# A minibinder against a Bacteroidota UDP-glucose 4-epimerase

The surface covered by the binder ran from a short helix rich in aromatic residues, across several strands, to loops containing glycine and cysteine. It belonged to a Bacteroidota UDP-glucose 4-epimerase, of which the sequence below may be one domain.

Target: MKRVDATDKAKNLIQQLKEKHGDLMFYQAGGCCEGTQPQCFRKGEFYLRYKDVCIGTIEDIEFWVDKDLFEYWKHAHFELDVIDAIGAGGFSLEVPLGKTFKVNYRIFTQDEINLLDEVKLNT

Starting binder: SNPFDQLVADMEEDFRKAESEKELKKVLKKYRRRAKREGIDNKYTRSIIMPVFMFGVRDLRLRQLLANQ

The two are predicted to dock like this:
Amino acid sequence: MKRVDATDKAKNLIQQLKEKHGDLMFYQAGGCCEGTQPQCFRKGEFYLRYKDVCIGTIEDIEFWVDKDLFEYWKHAHFELDVIDAIGAGGFSLEVPLGKTFKVNYRIFTQDEINLLDEVKLNT
Amino acid sequence: SNPFDQLVADMEEDFRKAESEKELKKVLKKYRRRAKREGIDNKYTRSIIMPVFMFGVRDLRLRQLLANQ
Repeated sequence: MKRVDATDKAKNLIQQLKEKHGDLMFYQAGGCCEGTQPQCFRKGEFYLRYKDVCIGTIEDIEFWVDKDLFEYWKHAHFELDVIDAIGAGGFSLEVPLGKTFKVNYRIFTQDEINLLDEVKLNT
Repeated sequence: SNPFDQLVADMEEDFRKAESEKELKKVLKKYRRRAKREGIDNKYTRSIIMPVFMFGVRDLRLRQLLANQ
């Protein structure tokens, strides 16, 4: 059972960004609610902390989450989506295109929890 | 599905419909009470109700930010 997936709209934007920037990564920061949308960086441009968690891949792009927040988020499936507007902004690679990545979430059913893929830790 | 999965599905829907933080807090209270009534107010249920509330606050704030553009 995958922990993260994407809409077709998000996959299309990922392909556009790959063509422009090369390899990518996603990072979901910890902290207050305003800063919770995932950020898209060129692979290697975001410094991962020891034991940050890769919850899976989208189009071979790794999706990383803050190590301290994984205890809250391990029960949720993330669906990466795109809004055709600029949200909070920042350094995320989709922002110059007038777009914002966002996550649609749902909680895994109890049957699904028994089938979840293992995570990868930054070590 | 079992009572836990049904509670979660209903709660997620109600959080998606909420239009203010006040409404989100009412939904949180509603589902904590429902968990007690249905005999599923355990550590696991509590460990997912709060994250779903936090997702709801995040999503509401994003919608409000976009609405102000």

The binder's third helix made most of the contacts, stretching from the target's Y72, W73 and H75 to its I83 and G87. The first helix met the target's R106 to Q110 segment. Each round edited the working design, meaning the best design so far, and was compared with it. All structures and binding outcomes here are predictions, with no experimental measurement behind them.

## The edges of the interface and the first helix

Round 1 combined Y44R and S47D, and the variant was predicted to bind about as well as the starting design. The binder's Y44 had packed against the target's H75 and Q110, whereas arginine hydrogen-bonded to Q110. Aspartate at 47 rested on H75, which serine had only grazed. Elsewhere, the binder's N2 and F4 lost touch with Q110 while P51 and M54 gained packing. Gains and losses may have cancelled, and the starting design remained the working design.

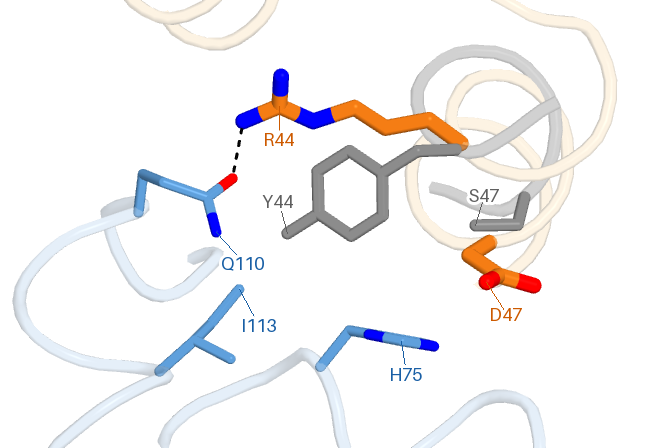
Y44R and S47D beside the target's H75 and Q110, with old side chains in gray, new ones in orange and target residues in blue. Each close-up shows one of several predicted models, with close polar atoms joined by dashes; the text follows the consensus of the predictions, so the two can differ.

In round 2, F15L with Q69W gave a poorer predicted binder. The binder's F15 had no lasting target contact, while Q69, near the chain's end, hydrogen-bonded to the backbone of the target's I86. The variant could not be placed reliably, so its contacts were unknown. Tryptophan may have fitted that loop badly, or the smaller leucine may have loosened the binder's own fold.

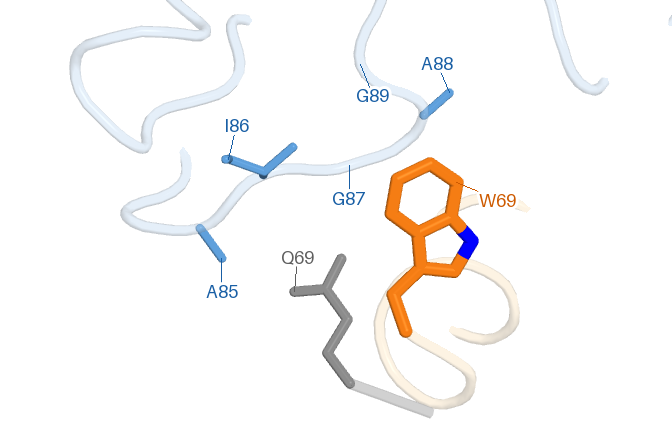
Q69W near the target's A85 to G89, with the variant overlaid on the earlier design's pose.

E12W and I48L, in round 3, were predicted to make binding worse. The binder's E12 had lain against the target's R106 and hydrogen-bonded to the backbone of I107, and its I48 had packed on the target's H75. No trustworthy arrangement emerged. A bulky indole may have crowded a site suited to a slim polar side chain, though the reshaped side chain at 48 could also have mattered.

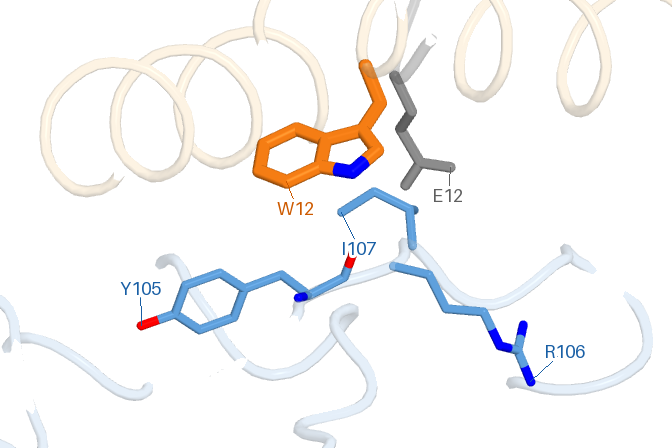
E12W beside the target's Y105, R106 and I107.

Round 4 introduced D5E and L65M, leaving predicted binding essentially unchanged. The binder's D5 had packed on the target's T109 and hydrogen-bonded to the Q110 backbone, but glutamate only brushed T109. Methionine at 65 kept leucine's contact with the target's A88 and lost G87. As in round 1, the binder's N2 and F4 let go of Q110, suggesting that these peripheral contacts contributed little. Neither edit was kept.

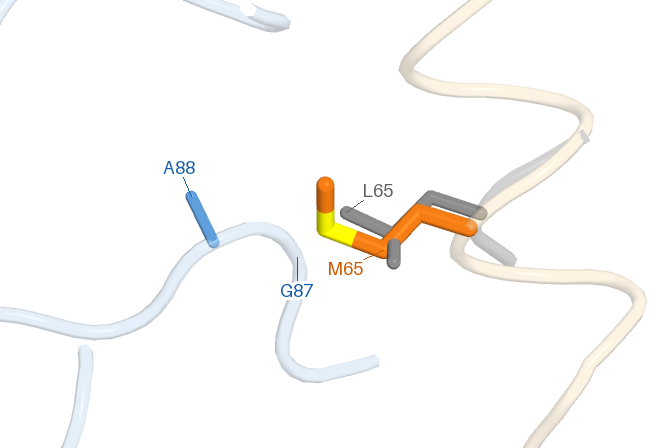
L65M next to the target's G87 and A88.

## The Y105 strand and the aromatic patch

With E12Y and V52L, the round 5 variant was expected to be a weaker binder. The binder's V52 had packed on the target's Y105 and I107, and its backbone hydrogen-bonded to Y105. The new complex was too uncertain to read. Both edits added bulk against the same strand, which may have held the binder away from it.

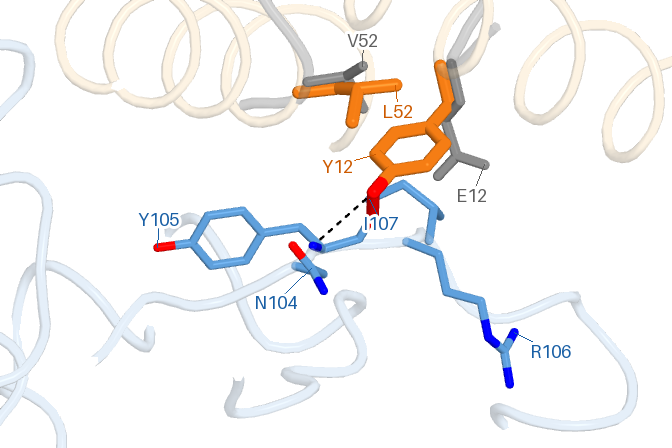
E12Y and V52L along the target's N104 to I107.

Round 6 paired I48V with L62P and was predicted to bind worse. The binder's L62 had rested on the target's Q37, I83 and K102, and the variant found no dependable position. Proline lacks the backbone NH needed within a helix, so it plausibly distorted the main binding helix. Valine at 48 also offered less surface to the target's H75.

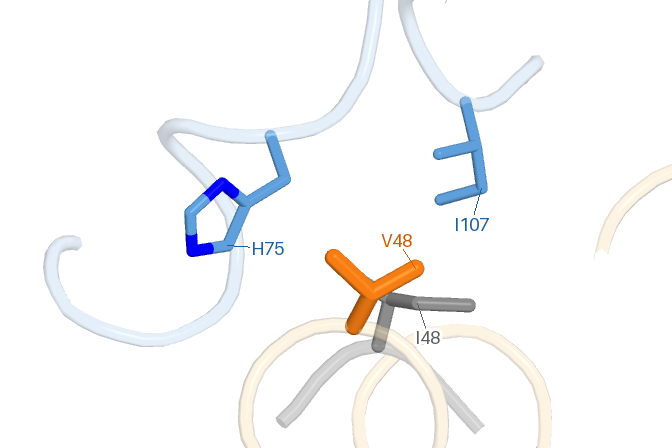
I48V near the target's H75 and I107.

Round 7 tried E12Y again, now with V52F, and produced another poorer predicted binder. Its placement was unresolved. Two aromatic rings had replaced the binder's glutamate and valine beside the target's Y105 to I107, so crowding was again plausible. Because rounds 5 and 7 shared E12Y, they could not establish how much position 52 mattered.

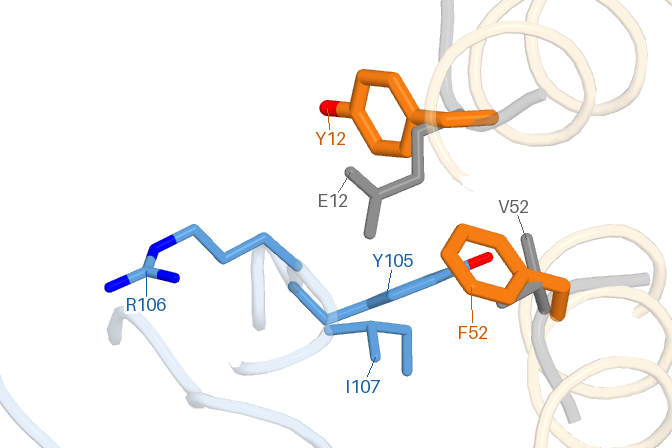
E12Y and V52F facing the target's Y105, R106 and I107.

The round 8 edits, P51N and R61A, lowered the predicted binding strength. The binder's P51 had packed on the target's Y72, while R61 only skimmed the target's C32 and C33. The model gave no reliable pose. Asparagine put a polar amide beside an aromatic surface that probably preferred hydrocarbon, although the loss of arginine could not be dismissed.

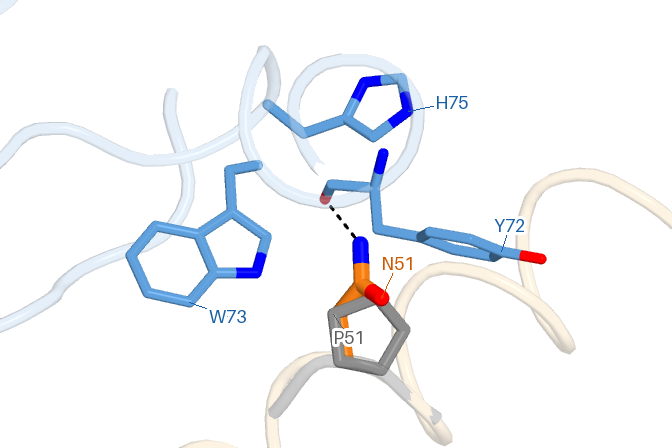
P51N by the target's Y72, W73 and H75.

Round 9 made N2Q and E12A, and the result was expected to be a weaker binder. The binder's N2 had hydrogen-bonded to the target's Q110, a bond lost without evident cost in rounds 1 and 4. With no credible complex to inspect, E12A was only the likelier cause: alanine has little reach toward the target's strand and no polar tip.

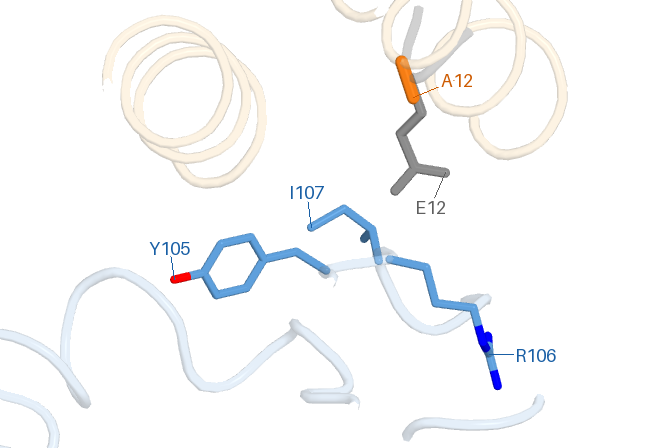
E12A opposite the target's Y105, R106 and I107.

F55T and L65V together made a poorer predicted binder in round 10. The binder's F55 had sat among the target's W73, A76, F78 and Y105, and the variant had no well-defined binding position. Threonine probably left this hydrophobic pocket underfilled. Valine also shortened the binder's reach toward the target's G87 and A88, and both new residues favor helices less than those they replaced.

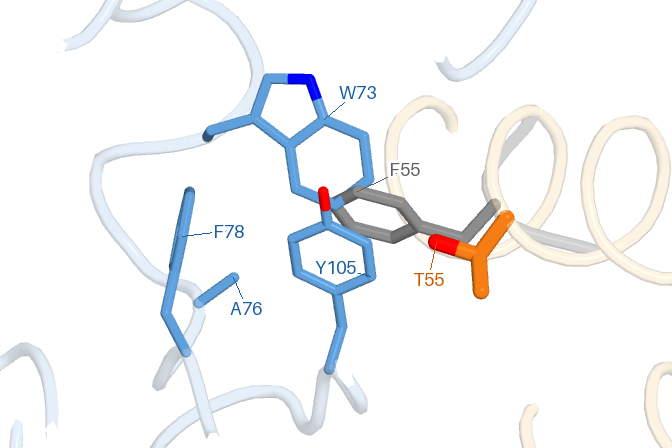
F55T among the target's W73, A76, F78 and Y105.

## The T36 loop and the middle of the third helix

Round 11 brought E12Q and R58Q, and the variant was predicted to bind far better. The binder's Q12 packed on and hydrogen-bonded to the target's Y105, where glutamate had engaged R106 and I107. The binder's R58 had touched the target's T36 and hydrogen-bonded to the V103 backbone; Q58 instead lay against G35 and T36 and hydrogen-bonded to the T36 backbone. The binder's M54 also gained the target's W73, and F55 gained V103.

Neutral amides can both donate and accept hydrogen bonds, and are less costly to bury than charges, which may have let the helix settle closer. Neither edit was tested alone. Both entered the working design.

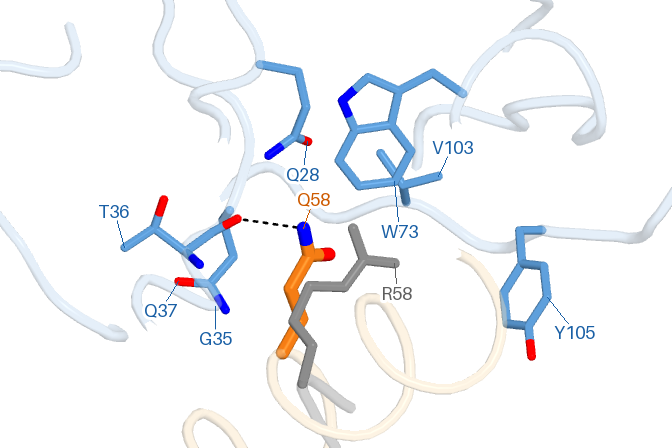
R58Q near the target's Q28, G35, T36 and Q37.

In round 12, V52L with F55L was expected to be a much weaker binder. In the working design, the binder's V52 packed on the target's Y105 and I107, and F55 on W73, F78, V103 and Y105. The variant could not be docked with confidence. Both leucines were hydrophobic, so shape was the probable issue: one added bulk, and the other removed a broad, flat ring.

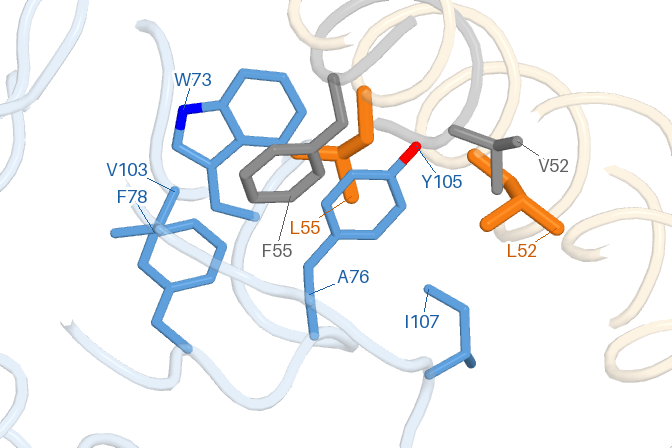
F55L and V52L against the target's W73, F78, Y105 and I107.

Predicted binding also fell sharply with Y44A and V52I in round 13, and the pose was uncertain. Alanine removed the binder's ring from the target's H75 and Q110. Isoleucine kept valine's branching but added a carbon beside the target's Y105 and I107. Either the missing side chain or the tighter fit could have been responsible.

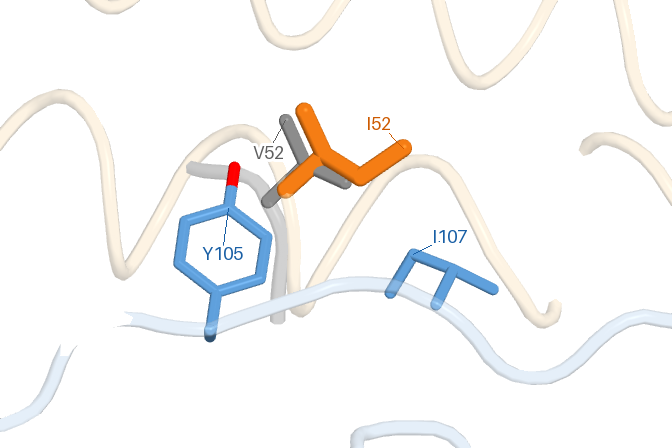
V52I beside the target's Y105 and I107.

Round 14 combined Y44Q and L62F to give a far poorer predicted binder. The binder's Q44 hydrogen-bonded to the target's Q110 but left H75. F62 retained leucine's contacts with the target's I83 and K102 and added G35, Q37 and T100. However, the binder's M50 and M54 lost their packing on the target's Y72 and W73, and Q12 no longer packed on Y105. The larger ring may have shifted the helix, trading central contacts for outlying ones.

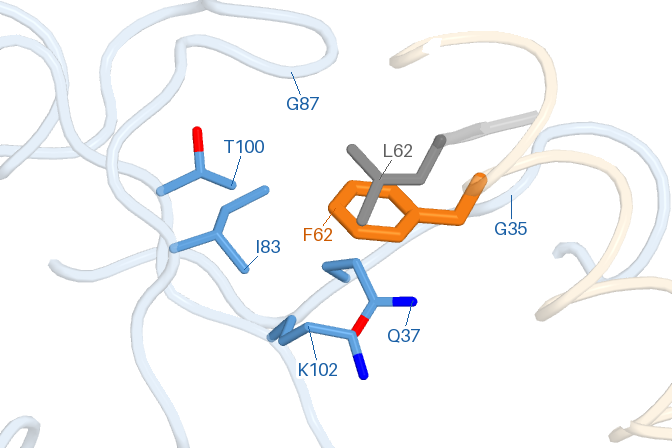
L62F among the target's G35, Q37, I83, T100 and K102.

After F53N and M54S in round 15, the design was predicted to bind much worse. The binder's F53 had packed on the target's C32, and M54 had spanned C32, Y72 and W73. No convincing pose remained. Smaller polar side chains probably could not cover these sulfur-containing and aromatic surfaces.

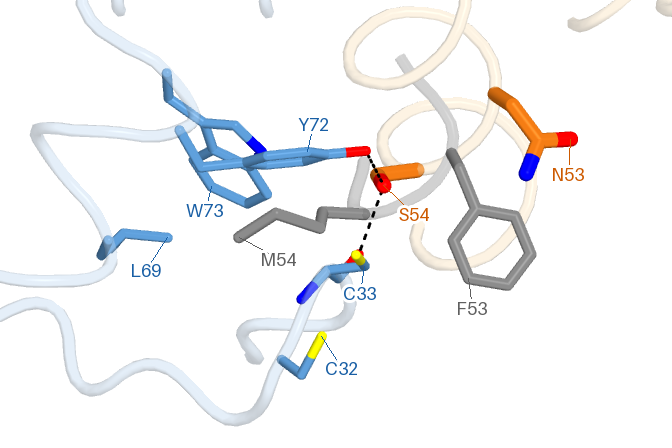
M54S and F53N near the target's C32, Y72 and W73.

## The Y72 helix and its neighboring loop

Round 16 tested S47K and Q58E, and the variant was expected to be a weaker binder. The binder's S47 had packed on and hydrogen-bonded to the target's H75; lysine instead formed a salt bridge with E71. E58 kept glutamine's contacts with the target's G35 and T36 and added Q37, while the binder's L65 and L66 lost the target's A88 and I83. An exposed salt bridge often adds little, and burying a charge at 58 may have been costly.

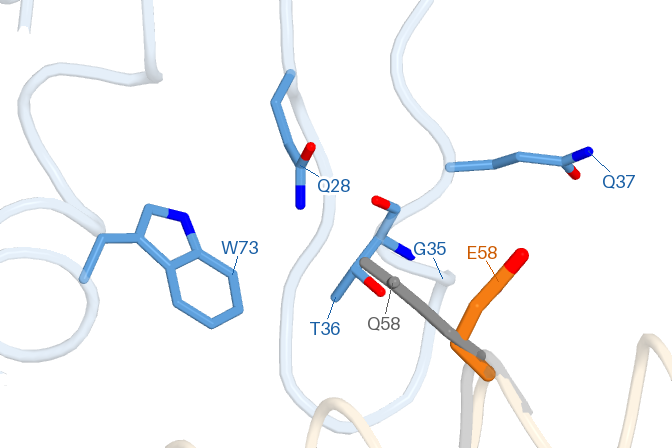
Q58E beside the target's Q28, G35, T36 and Q37.

Round 17 paired E19D with P51V, yielding a far better predicted binder. The binder's loop residue 19 had no steady target contact before or after. V51 packed on the target's Y72 and W73, where proline had reached only Y72. The binder's M54 exchanged the target's C32 for L69, and Q58 gained hydrogen bonds to the target's Q28 and, through its own backbone, Q37.

Valine restored a backbone NH while staying nonpolar, unlike the asparagine of round 8, and may have seated the helix better. That made P51V the likelier contributor, though it was never separated from E19D. Both were kept.

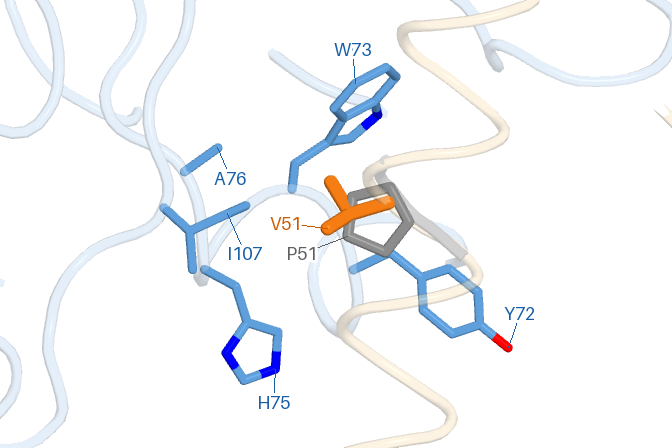
P51V against the target's Y72, W73 and H75.

## The whole interface

The best design carried E12Q, E19D, P51V and R58Q. It was predicted to bind far better than the starting design, with a confidently modelled interface.

Final binder: SNPFDQLVADMQEDFRKADSEKELKKVLKKYRRRAKREGIDNKYTRSIIMVVFMFGVQDLRLRQLLANQ

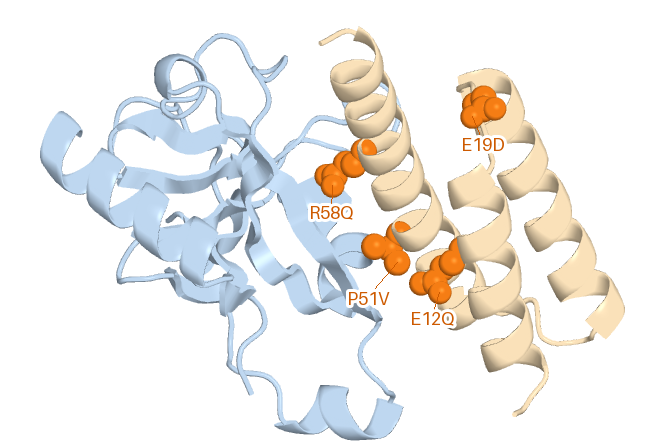
The final complex, with the target in pale blue, the binder in pale orange and side chains that differ from the start as orange spheres.

The predictions favored a hydrophobic face on the binder's third helix. F55 supplied a large ring for the target's W73, A76, F78, V103 and Y105, while V51 and M54 covered Y72 and W73. Small V52 fitted against the target's I107, and every variant enlarging it fared worse. The binder's Y44 and I48 met the target's H75, F53 covered C32, and L62 and L66 packed on I83.

Around that face, the predictions favored neutral glutamines: binder Q12 for the target's Y105, and binder Q58 for Q28 and the T36 loop. They disfavored variants with aromatics or alanine at 12, charge at 58, proline or phenylalanine at 62, asparagine at 51, or smaller side chains at 53 to 55. Because the edits always came in pairs, these preferences remain inferences about individual positions.